Side-chain swaps in a minibinder for a MarR family regulator

The target is a MarR family transcriptional regulator from Sphingomonas.

Target sequence: MGGMIIPDMLQRRDTAKLHLRATTAPLPDGSMVFADVATRGDAAAGAAPGERARAIYEARRRRDTMLGNAGPLFHDPAWDIMLDLFVRGEQQEVVSVSSACVASCAPHSTALRCLKAMERKGLVAFERDPFDKRRRFVALNRDMRDRMADWLAEC

Starting binder sequence: SRLELLRDFLRENREEANDFFLKYTGDSLDDIERAINSYIREGSEDAFDNFFDFAKELALVWYSEDSEDYKEFRSQLDFLKDYINRLA

In silico complex, binder last:
Amino acid sequence: MGGMIIPDMLQRRDTAKLHLRATTAPLPDGSMVFADVATRGDAAAGAAPGERARAIYEARRRRDTMLGNAGPLFHDPAWDIMLDLFVRGEQQEVVSVSSACVASCAPHSTALRCLKAMERKGLVAFERDPFDKRRRFVALNRDMRDRMADWLAEC
Amino acid sequence: SRLELLRDFLRENREEANDFFLKYTGDSLDDIERAINSYIREGSEDAFDNFFDFAKELALVWYSEDSEDYKEFRSQLDFLKDYINRLA
């Protein structure tokens, strides 16, 4: 019995007593997967790369609404994931694998297969949270993040 | 819906559910709940089964299919799925 979380959970109604809620900024400090990219060239080109990535992502969601039932013909889960990871990485946010799949706006199993392919091609990495080893996340590889920032500055 | 029953059950057992999903998938219960809500909004007849299949795939990002950790996860997840089916 011991060590089996779900069966134990079903056997009882004993609630844990107190909850200590860390005010978590889950991460980081220091070596971000993307950290300081947004300060390249400082506003020389106008909107910061993170703002441009967000605008592109949101425009794609508006397009999905405009297309209605035809939207799935225009799926690009890899691009939507990359945009989301860029935006949330600029905010120093840890992104779980399931959260990245939700952001793809494609069926989640399709998004997960896409994430695995992106990792194999060197676009993203699956990593452990250095502050809570149980947490695992996905992030853009540093080289890819830097190239995206340069590309976004030209948008 | 069965997904709403699942969500409510996990919320009522938040600490244990969070430990369970963190241990095997690396995702917090908050992340899992967002995924559940996404399936609820989708509303397909298969959404309940699709969530459980997705949860198994999440664990396989980190564990091989023949690992003891994955086998334990799958066993407990299947037990949870059966429990919710009996409630419905």

Every structure and binding effect described here is computed, and none is measured.

What is the predicted effect of N13D+E57Y on binding?

Prediction: Negative. In a binder loop, D13 keeps asparagine's contact with target M9 and adds a salt bridge to target R12. In helix 4, Y57 rests on target S109 and L112, which glutamate only grazed. These gains do not explain the setback, and neither swap can be blamed alone.

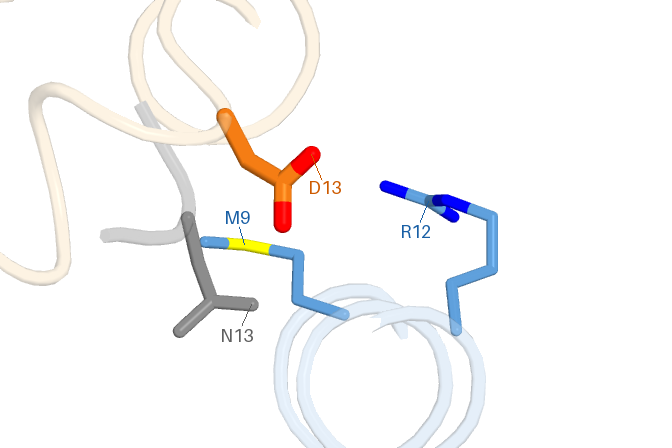
N13D near target M9 and R12, with the old side chain gray, the new one orange and target residues blue. Throughout, dashed lines are the polar contacts of just the one model drawn; only those that persist from model to model count as bonds in the text.

Would F54N make the modelled binding worse or better?

Prediction: Much worse. From binder helix 4, F54 lies against target S98, C101, H108 and L112. Asparagine reaches only H108 and S109, and binder L58 loses target S98. A small polar amide probably cannot replace the ring's broad nonpolar surface.

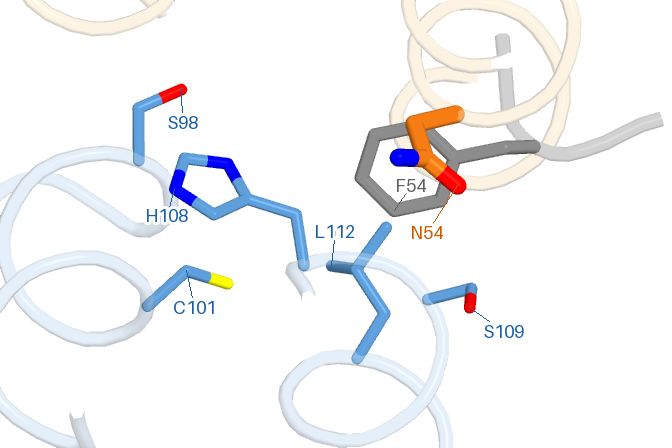
F54N with target S98, C101, H108, S109 and L112.

Is the interaction likely to be reinforced by F79Y?

Prediction: No, likely left as is. Binder F79, in helix 5, touches target P7 and L10. Tyrosine keeps only P7, with little apparent cost.

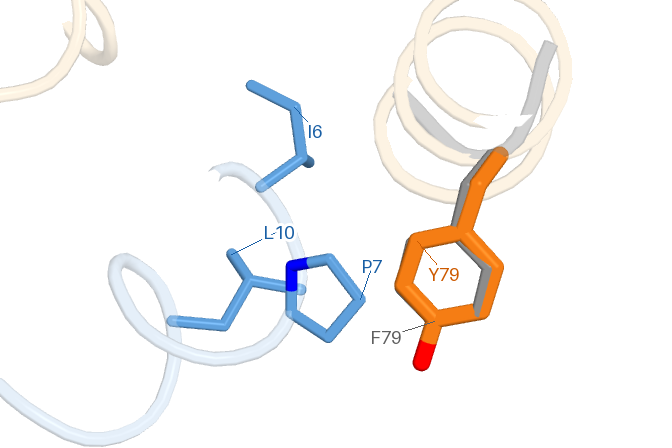
F79Y with target I6, P7 and L10.

With S75A, is the binder expected to become less sticky?

Prediction: No, about equally sticky. This helix 5 serine only brushes target M4 and alanine makes no lasting contact, so there seems little to lose.

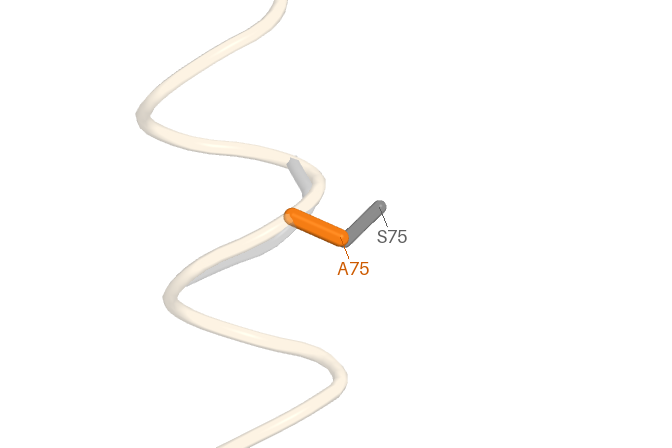
S75A, with the old binder overlaid on the new pose and no target residue close enough to draw.

Does W62I reduce the binder's predicted affinity?

Prediction: No, it leaves it about the same. Binder W62, in helix 4, covers target F126 and R136. The smaller isoleucine keeps only R136, while binder F79 picks up target I6. The large ring appears dispensable.

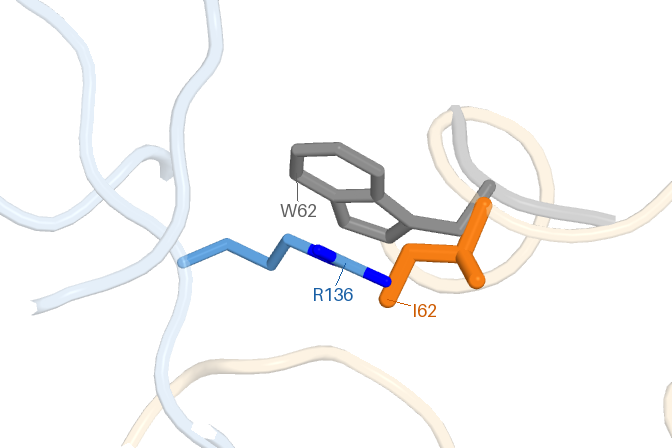
W62I with target R136, the old binder overlaid on the new pose.

Does F54L+Y83R make the modelled binder stickier?

Prediction: No, far less sticky. Of phenylalanine's four target partners, leucine retains only H108. In helix 5, R83 gives up tyrosine's contact with target L10. The binder shifts, and its F9 and N13 leave target M9. The result echoes F54N, though Y83R may share the blame.

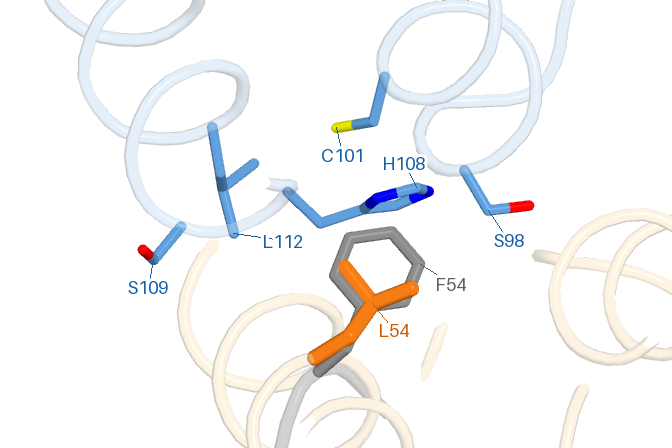
F54L with target S98, C101, H108, S109 and L112.

How does A17S+Y24H affect computed binding?

Prediction: Neutral. Both positions are in binder helix 2. Before and after, residue 17 only skims target M9 and residue 24 only skims target R136. The pose moves, but these fringe sites seem to tolerate more polar side chains.

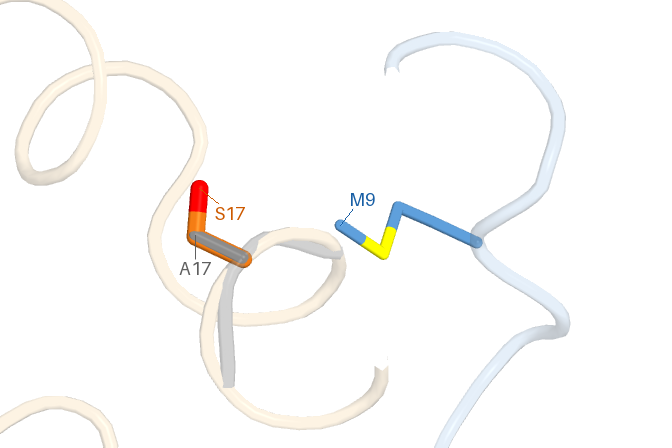
A17S with target M9, the old binder overlaid on the new pose.

Hypothetically, would Y39M make binding worse or better?

Prediction: Better. In binder helix 3, methionine lies against target H108 as tyrosine did. Binder S38 loses its hydrogen bond to H108, and binder D27 gains one to the backbone of target V97. That new bond also appeared in rounds that brought no improvement, so it is an incomplete explanation. A flexible nonpolar chain may simply fit the histidine better. Y39M is carried into the running best.

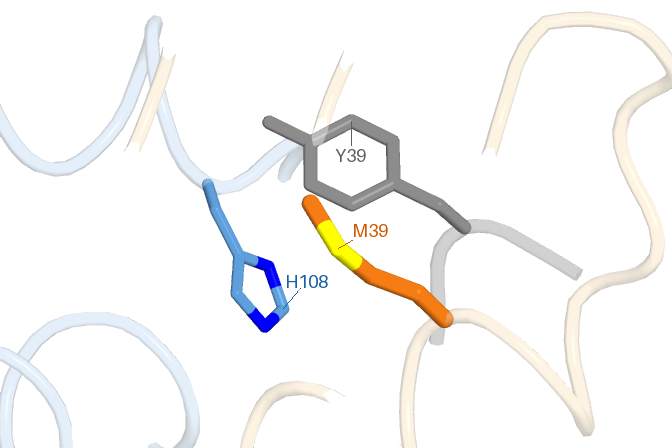
Y39M with target H108.

Is Q76Y likely to reinforce the interaction?

Prediction: No, likely left as is. Binder Q76, in helix 5, touches target M4, I5 and I6 and hydrogen bonds to the backbone of the last two. Tyrosine holds none of these, and the binder shifts, drawing its F9 and N13 off target M9. The contacts do not explain why this costs so little.

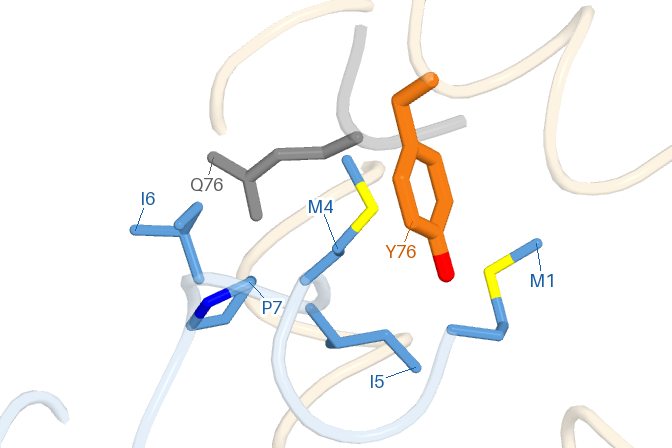
Q76Y with target M1, M4, I5, I6 and P7.

With N13W+G26Q, does the modelled binder become less sticky?

Prediction: Yes, far less sticky. Both swaps fall in binder loops. W13 extends asparagine's contact with target M9 to R12 and R13. Q26 keeps glycine's backbone hydrogen bond to target R136, adding packing and a second bond there. The extra contacts leave the drop unexplained. Asparagine and glycine can adopt backbone shapes that other residues resist, so loop strain is one possibility.

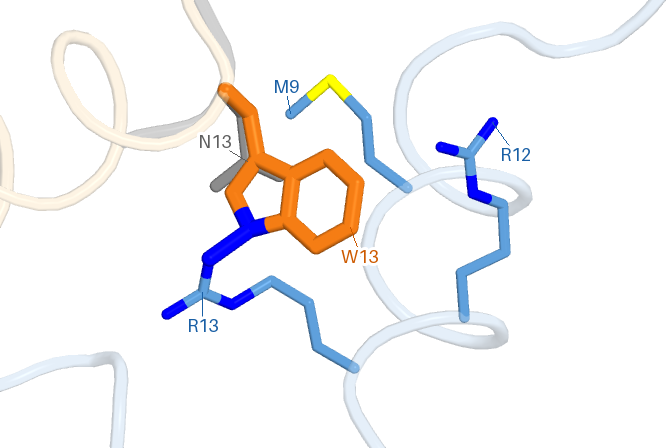
N13W with target M9, R12 and R13, the old binder overlaid on the new pose.

Does E12W+Q76V reduce the expected affinity?

Prediction: No, it stays about level. Binder E12, in helix 1, only grazes target T15, and tryptophan finds no stable partner. V76 loses all of glutamine's contacts, and the pose moves as it does with Q76Y. Glutamine's hydrogen bonds again appear nonessential.

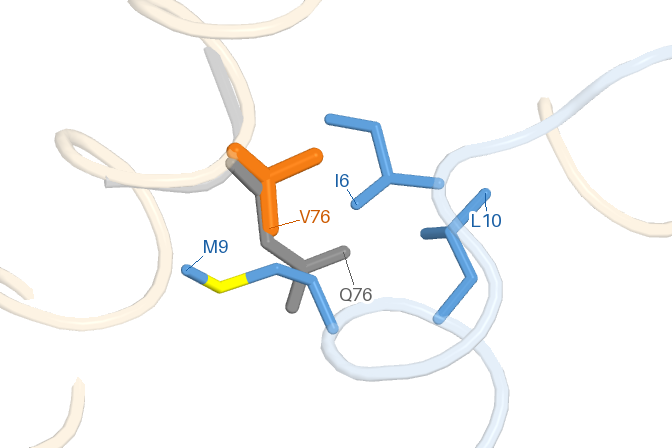
Q76V with target I6, M9 and L10, the old binder overlaid on the new pose.

Is T25I+D27E predicted to make the binder stickier?

Prediction: Yes, stickier. Binder residue 25, in helix 2, hardly meets target R136 as either threonine or isoleucine. In the following loop, D27 already hydrogen bonds to target S98 and the backbone of V97 and S98. E27 keeps these bonds, adds one to target S96 and rests against S98. Elsewhere, binder E12 gains a salt bridge to target R13, and the backbone bond to target R136 passes from binder G26 to Y24.

Glutamate's extra carbon plausibly places its carboxylate better among the serine hydroxyls and backbone amides, although neither swap is tested alone. Both join Y39M in the running best.

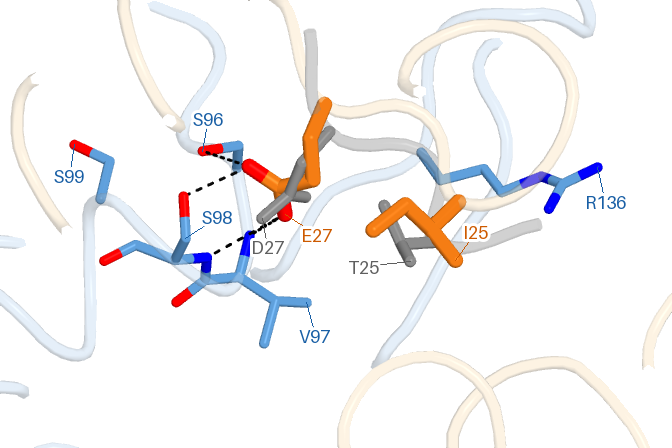
T25I+D27E with target S96, V97, S98, S99 and R136.

What does E12R+Y63L do to predicted binding?

Prediction: Neutral. Arginine at binder position 12 ends the salt bridge to target R13, and leucine at loop position 63 ends tyrosine's hydrogen bond to target R136. The binder shifts and its D31 forms a salt bridge with target R135, which may offset the losses.

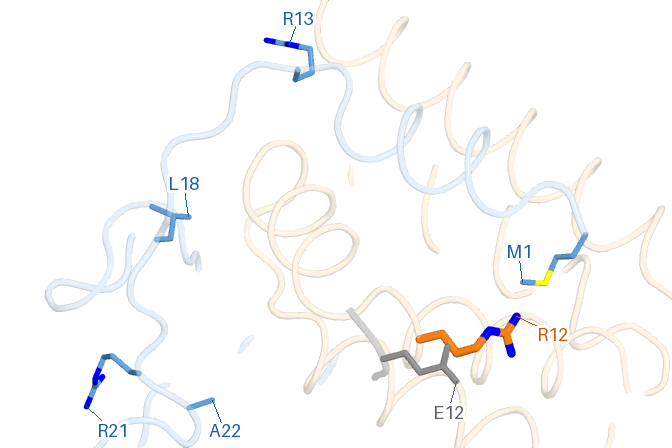
E12R with target M1, R13, L18, R21 and A22.

Would E16L+Y63D leave computed binding worse or better?

Prediction: Neither better nor worse. In binder helix 2, L16 keeps glutamate's contact with target M9 but cannot keep its salt bridge to target R12. D63 only brushes target R136, without tyrosine's hydrogen bond. The pose moves, and new nonpolar contacts, binder L58 with target L112 and binder L80 with target I6, may compensate.

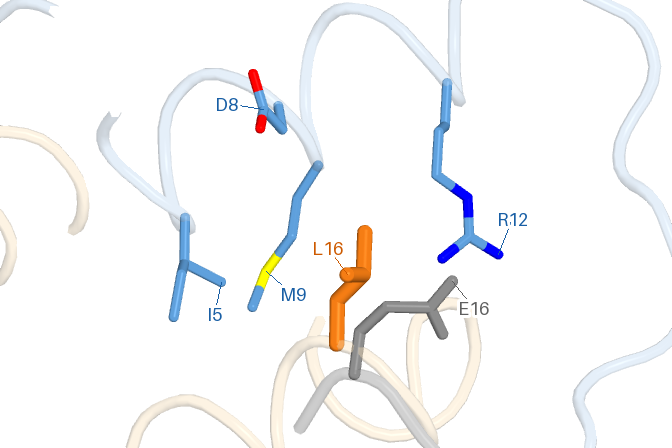
E16L with target I5, D8, M9 and R12.

Is the interaction likely to be strengthened by F54Q?

Prediction: No, likely undermined severely. Glutamine touches only target H108, abandoning S98, C101 and L112. Binder M39 also loses H108, and binder L58 loses S98. As with asparagine and leucine, the likely problem is that the side chain cannot fill the space the ring occupied.

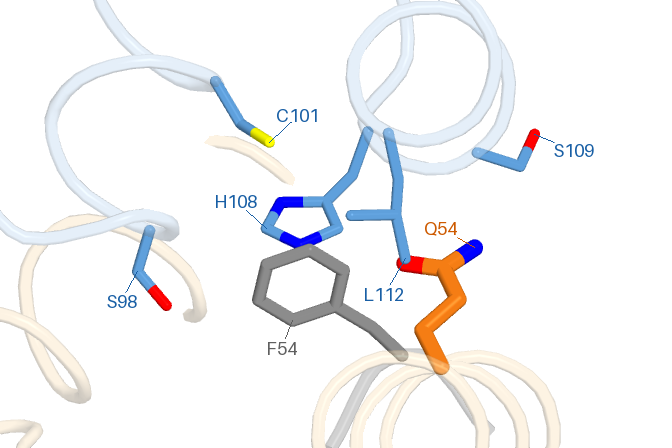
F54Q with target S98, C101, H108, S109 and L112.

With R34E+Y83D, is the binder predicted to become less sticky?

Prediction: No, about equally sticky. In binder helix 3, E34 settles against target V102, which arginine only grazed. Binder Y83 touches target L10 and R13 and hydrogen bonds to R13, whereas aspartate meets target M4 in a shifted pose. Losing this tyrosine is tolerable here, hinting that F54L drove the drop seen with F54L+Y83R.

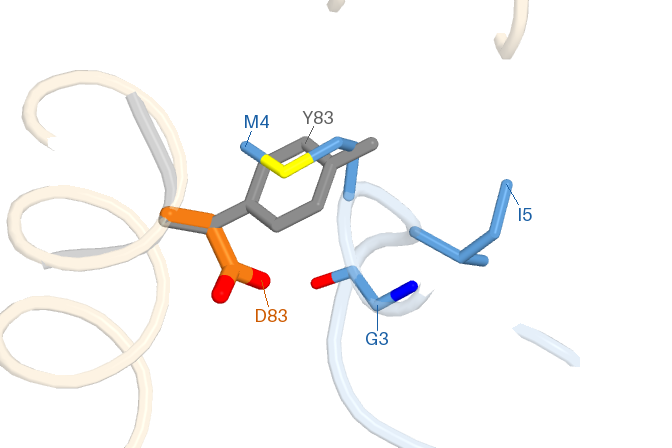
Y83D with target G3, M4 and I5, the old binder overlaid on the new pose.

The best design overall carries T25I+D27E+Y39M. It is predicted to bind better than the starting binder, with a confidently modelled interface.

Final binder sequence: SRLELLRDFLRENREEANDFFLKYIGESLDDIERAINSMIREGSEDAFDNFFDFAKELALVWYSEDSEDYKEFRSQLDFLKDYINRLA

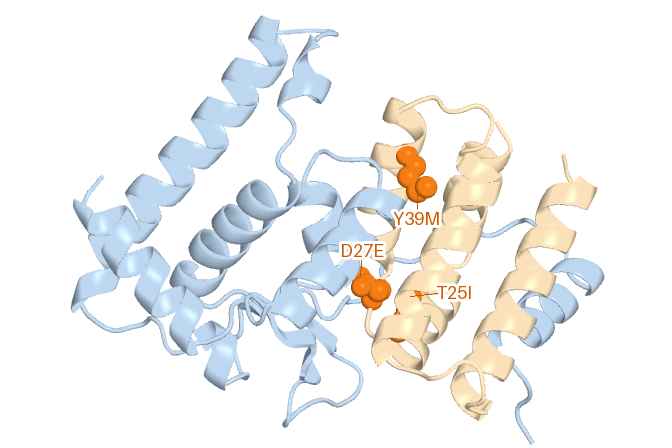
The final complex, with the target pale blue, the binder pale orange and the side chains changed from the start as orange spheres.

Above all, the predictions favor phenylalanine at binder position 54, spanning target S98, C101, H108 and L112. Around it they favor a flexible, nonpolar methionine at 39 against target H108, and glutamate at 27, together with isoleucine at 25, to hydrogen bond with target S96 through S98. Binder L58, never swapped, adds nonpolar contact with target V97 and S98.

The predictions are more forgiving along the target's N-terminal stretch, where binder positions 12, 16, 76, 79 and 83 can change with little net effect, and near target R136, where positions 62 and 63 can too. They argue against smaller or polar replacements for binder F54, and suggest caution with binder N13, G26 and E57, which changed only in pairs that fared worse. Those pairs gained contacts, so added contact alone is a poor guide to what the predictions favor.